# A nanobody against a DUF3224 domain-containing protein, substitution by substitution

The surface this nanobody covers on its target, a DUF3224 domain-containing protein, is made of β-strands and the loops beside them. It mixes hydrophobic side chains with acidic ones and with backbone groups available for hydrogen bonding. Every structure here is a model, and each effect on binding comes from a computed assessment of the interface rather than an experiment.

Target sequence: MRSTAAPDVLPSPFALTMPTEGVIMTDTADRIHATGHIEVRSYEPAPYDEPSDGPTLVEIRVSETFSGDIQAEGSVRFLQSVRSDGSASFVGLERVTGSIGDRSGSFTLQDQGTLDGSTVSGIWFVIPRSGTGQLVGLRGEGGFTAQLGQNAEITLDYWFEE

Starting nanobody: DVQLVESGGGLVQAGGSLRLSCAASGFTFILYWMYWGRQAPGKGREWVSDINPNGAATYYASSVKGRFTISRDNAKNTLYLQMNNLKPEDTALYYCVKALSPFSNYDDDVWGQGTQVTVSS

Modelled complex:
């Protein structure tokens, strides 16, 4: 029977493979699944490149409140590329200050996503070594979705590293 | 200060048409999603139609789709609602609304004072 577990081939910053048999597993089974919602508290769009042809580039400063398994305040700057039909792609960096479960502190999320039709959707991860207080060592990944006129639903599968 | 001033309401017979206008000031109109809401007597507020900042994407409640058309004139800071084939069920106070964001609930949005539309049978 041929194993599909290939040895690691390349030192790549973009792709890492899990070690093979015999390694202590700190995989997704050790992750804690957080869910919650976001309520936007301020939203300040500022176009910074408005060509006559092609997408408009917009910086958006947002403050927001997290509720659910994450109880926190967020401050994010999005950079958004807006097409003429109103669809968009964006990236963002967000500082989150508050608590996850029993632990309090702060951390930074790296966001990316799209706005298409009536839906925004995206993914995010905790920037490594961004955690403070009781959140030192925090790692995680997840995402968010929102429909037009609704608060966003969010997820974060998180764990702590040494 | 954000100001939203609706006009163009009135009394109309069923099957008729009205065009609502909303003059906006106190913010950079072209940057924001705008929408129309309405409130019928004895009912809660109802979302009617949304439009994105550049006017290219529009959305409608199922009860008005095909009869109402939202538009905006960003040079004049004005939002419009063309209402055709009006029905008695469309009788309501119609509000121009500045969305805080496209994905916030309307508790934090800025609402105008409204313009009355009354559709007689």

All three of the binder's recognition loops take part. CDR1 lies on target P45 and P47, while CDR2 meets S84, D85, G117 and L148. CDR3 follows the target strand from V40 to Y43 and sets its own F103 among target L115, S118 to V120, and A146 to L148. Each round modifies the parent sequence, meaning the best design so far.

## Round 1: S104T

With S104T, predicted affinity for the target worsens. In the parent sequence, this CDR3 serine only grazes target G149, Q150 and N151. The threonine variant cannot be placed reliably, so its contacts are unknown. Threonine keeps the hydroxyl but adds a methyl branch near the backbone, which the loop may lack room for. Serine stays.

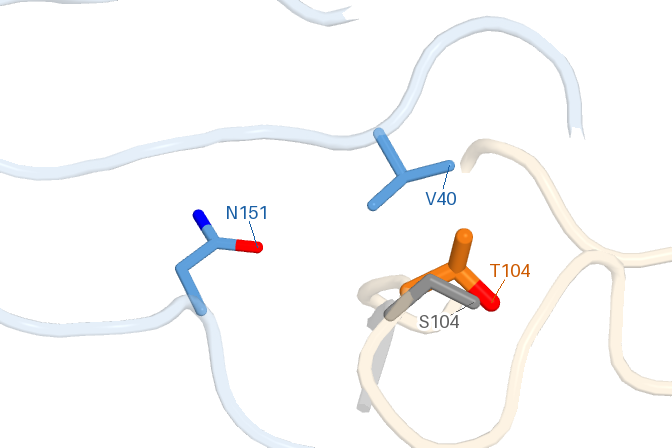
S104T near target V40 and N151, with the old side chain gray, the new one orange and target residues blue. Throughout, dashed lines are the polar contacts of just the one model drawn; the text follows the consensus of the predictions, so the two can differ.

## Round 2: A56L

Set against the parent sequence, A56L is predicted to bind far worse. The CDR2 alanine rests on target D85, and the leucine variant yields no dependable bound model. A methyl group can sit beside an aspartate at little cost, whereas a bulky hydrocarbon may crowd it and screen its charge from water. Alanine is kept.

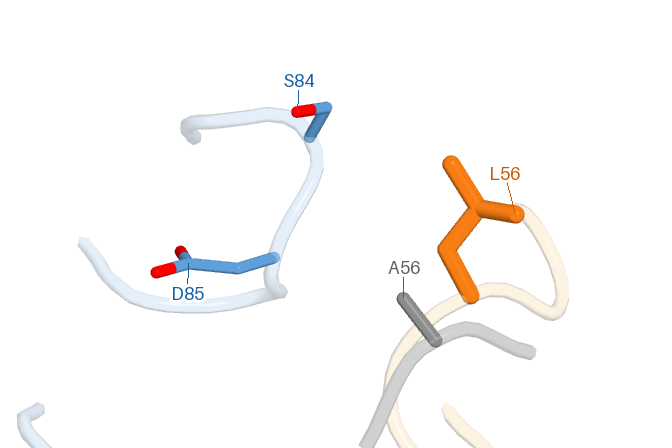
A56L beside target S84 and D85.

## Round 3: D108N

Bearing D108N, the binder is expected to hold the target more strongly. The CDR3 aspartate puts a negative charge close to target E39, which is also negative. Asparagine is similar in size but neutral, and only brushes target V40 and R41. The gain therefore probably comes from relieving repulsion without adding bulk. D108N joins the parent sequence.

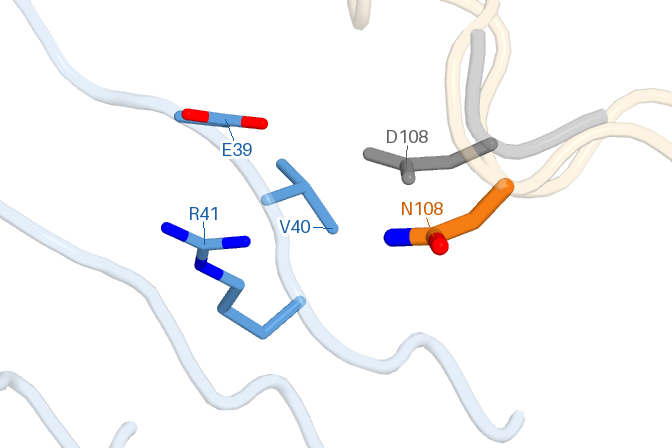
D108N with target E39, V40 and R41.

## Round 4: N108W

Next is N108W, and computed affinity falls sharply. Asparagine's light contact with target V40 and R41 gives way to a complex too uncertain to interpret. Tryptophan is also uncharged, so neutrality alone seems insufficient, and its double ring may be too large for this spot. N108 remains.

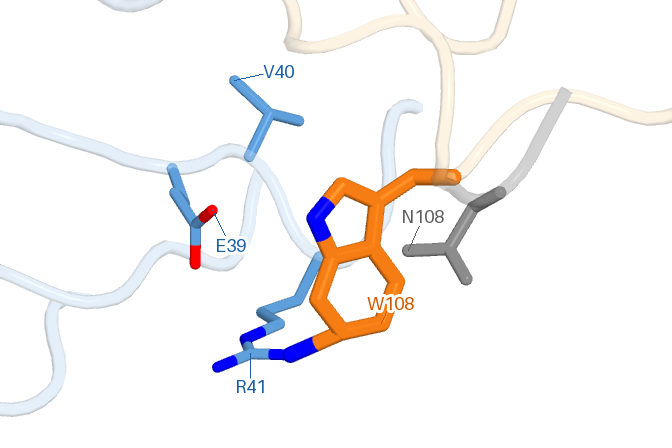
N108W with target E39, V40 and R41.

## Round 5: P102L/N108H

The P102L/N108H variant is compared with the parent sequence, and its modelled binding is far worse. In CDR3, P102 normally lies against target Y43 and forms a backbone hydrogen bond with G149, while N108 skims V40 and R41. Neither replacement can be located with confidence. Losing proline's rigidity could loosen the loop, or histidine could fit poorly, but the two effects cannot be separated. Both substitutions are dropped.

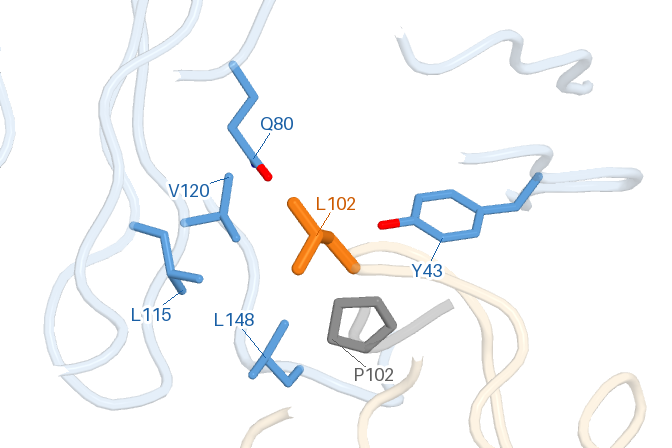
P102L among target Y43, Q80, L115, V120 and L148.

## Round 6: A57N

Carrying A57N, the binder is predicted to bind with about the same strength. This CDR2 alanine scarcely reaches target D85, whereas asparagine forms a hydrogen bond to that residue's backbone. An exposed amide already bonds well to water, so exchanging partners may bring little net benefit. The parent sequence keeps alanine.

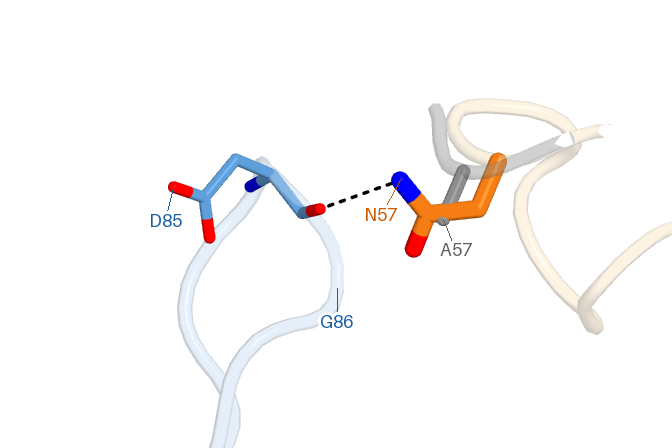
A57N next to target D85 and G86.

## Round 7: Y32G

With Y32G, predicted affinity drops steeply. The CDR1 tyrosine leans on target P45, a commonly favorable pairing of aromatic and proline rings. Glycine removes the side chain and makes the backbone more flexible. Either could contribute, though the variant gives no trustworthy structure to check. Tyrosine is retained.

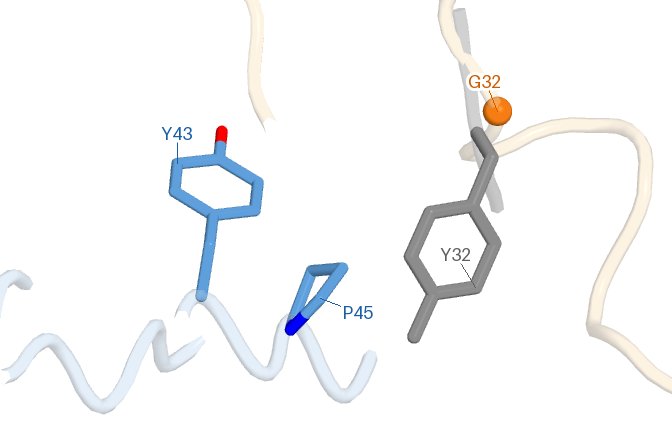
Y32G near target Y43 and P45.

## Round 8: Y59M

Judged against the parent sequence, Y59M has far poorer computed binding. The CDR2 tyrosine hydrogen-bonds to the backbone of target G117 and contacts G117, S118 and L148. Methionine keeps only the S118 contact, and binder S101 also loses touch with target V40. A flexible chain with no hydroxyl apparently cannot replace a ring that supplies both a broad face and a polar tip. Y59 stays.

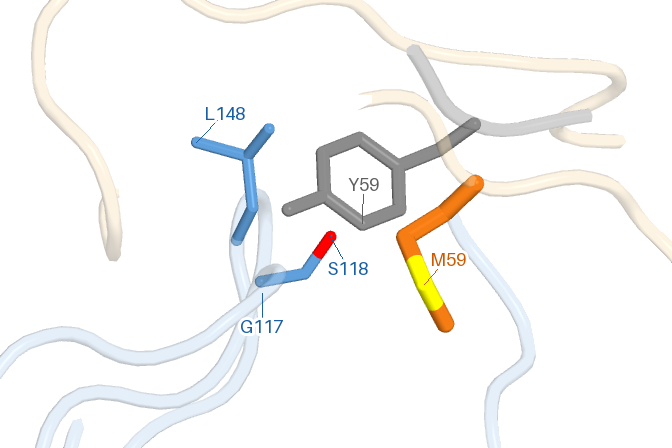
Y59M with target G117, S118 and L148.

## Round 9: Y106R

Bearing Y106R, the binder is predicted to grip the target far more strongly. In CDR3, tyrosine's glancing contact with target G149 becomes closer packing by arginine. Nearby, binder S104 gains hydrogen bonds to target N151 and to the backbones of V40 and Q150, although binder L100 loses contact with Y43.

Arginine shows no salt bridge here. Its slender, flexible chain may instead let the loop settle so that a neighbor can bond. Y106R is carried forward with D108N.

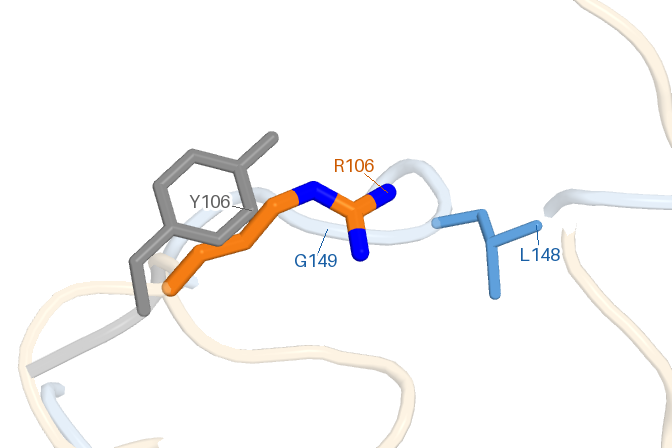
Y106R beside target L148 and G149.

## Round 10: S101M

After S101M, modelled affinity is much lower. Serine and methionine at this CDR3 position both sit against target V40 and Y43, so the local contacts do not explain the result. Elsewhere, binder W33 loses its contact with target L148, suggesting that the longer side chain shifts how the nanobody sits. Serine is kept.

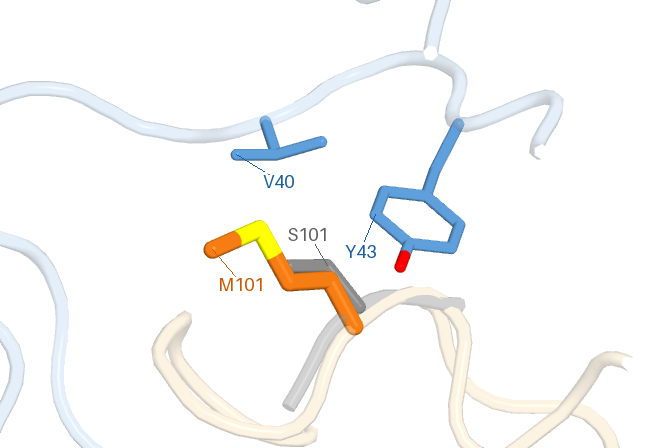
S101M with target V40 and Y43.

## Round 11: N105L

Compared with the parent sequence, N105L is computed to bind worse. Both residues touch target N151 and hydrogen-bond to it through the CDR3 backbone. The difference appears next door, where binder S104 loses its bonds to N151 and the V40 backbone. Asparagine may support a loop shape that positions its neighbor, and it stays.

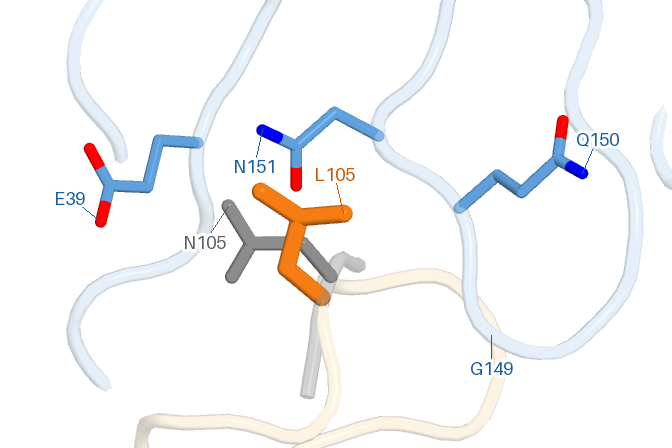
N105L among target E39, G149, Q150 and N151.

## Round 12: I30R/L31A

Carrying I30R/L31A in CDR1, the binder is expected to bind more tightly. I30 has no consistent partner, but arginine reaches target E50, lying against it and forming a salt bridge. Alanine preserves leucine's contacts with target P45 and P47, while binder S104 loses its hydrogen bond to the V40 backbone. The new charge pair is a plausible source of the gain, but neither substitution is tested alone. Both enter the parent sequence.

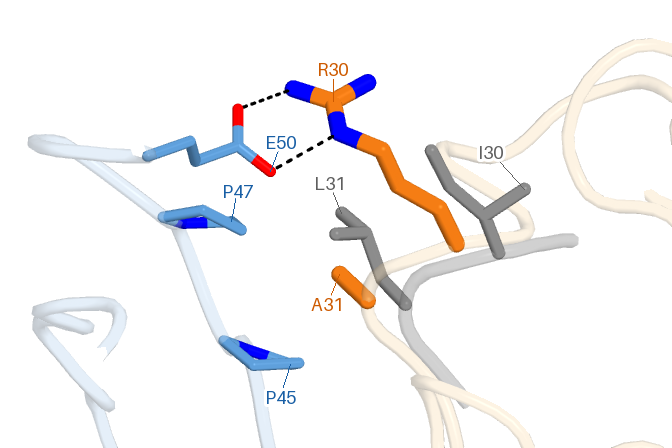
I30R/L31A with target P45, P47 and E50.

## Round 13: N105H

With N105H, predicted affinity declines greatly. Asparagine's packing and backbone hydrogen bond with target N151 disappear, and histidine finds no lasting partner. Binder R106 gains a salt bridge to target E39 and a hydrogen bond to the V40 backbone. In CDR2, however, D50 loses contact with target L148, and Y59 stops packing against G117 and S118. The interface seems to rearrange at a cost that the new bonds do not repay. N105 remains.

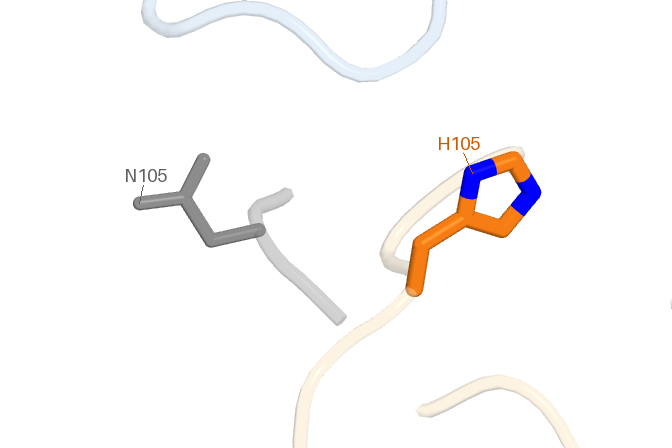
N105H, with the old binder superimposed on the new pose.

## Round 14: S104F

Weighed against the parent sequence, S104F shows far worse modelled binding. Serine now nestles against target V40 and shares a backbone hydrogen bond with Q150, whereas phenylalanine merely brushes G149 and Q150. Binder Y59 also loses its packing with target S118 and L148, as does N105 with N151. Together with the threonine result, this suggests that the position needs a very small side chain. Serine is retained.

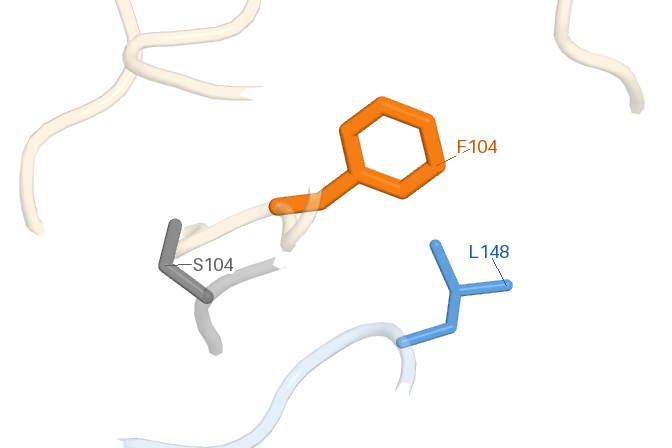
S104F near target L148, with the old binder superimposed on the new pose.

## Round 15: R106P

Bearing R106P, the binder is predicted to bind less strongly. Arginine's contact with target G149 is lost, proline makes no stable contact of its own, and binder L100 comes away from target R41. Proline's short reach and constrained backbone could account for both losses. R106 stays.

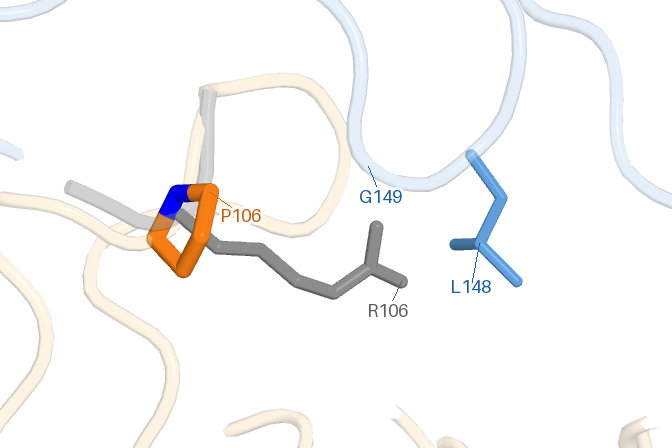
R106P beside target L148 and G149.

## The best design and what this target favors

The best design carries I30R/L31A/Y106R/D108N. It is predicted to bind far better than the starting nanobody, and its interface is modelled with confidence.

Final sequence: DVQLVESGGGLVQAGGSLRLSCAASGFTFRAYWMYWGRQAPGKGREWVSDINPNGAATYYASSVKGRFTISRDNAKNTLYLQMNNLKPEDTALYYCVKALSPFSNRDNDVWGQGTQVTVSS

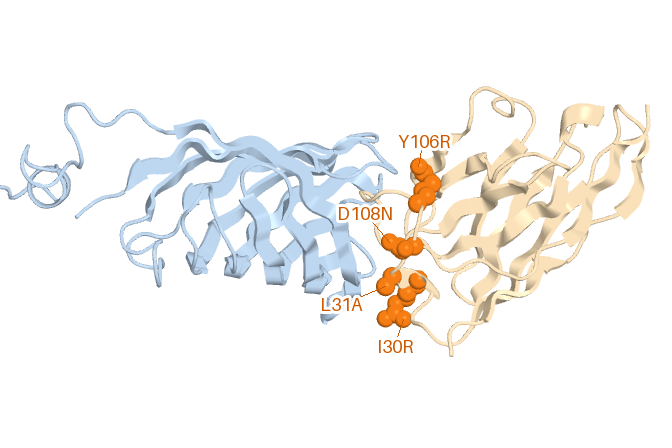
The final complex, with the target pale blue, the binder pale orange and the side chains changed by I30R/L31A/Y106R/D108N as orange spheres.

The predictions favor keeping two binder tyrosines, Y32 against target P45 and Y59 against G117, S118 and L148. Binder W33, L100, P102 and F103 also supply packing in the models, though none is substituted alone. Small side chains are preferred at binder A56, S101 and S104, where every larger replacement fares worse. At 105, asparagine outperforms leucine and histidine, probably by maintaining the shape of CDR3.

Near target E39, the predictions favor a compact, neutral asparagine at binder 108 over aspartate or tryptophan. They favor arginine at 106, against target G149, and the pair R30 and A31, facing target E50, P45 and P47. They argue against placing like charges together, adding bulk where small residues already fit, and accepting a new bond at the expense of contacts elsewhere in the interface.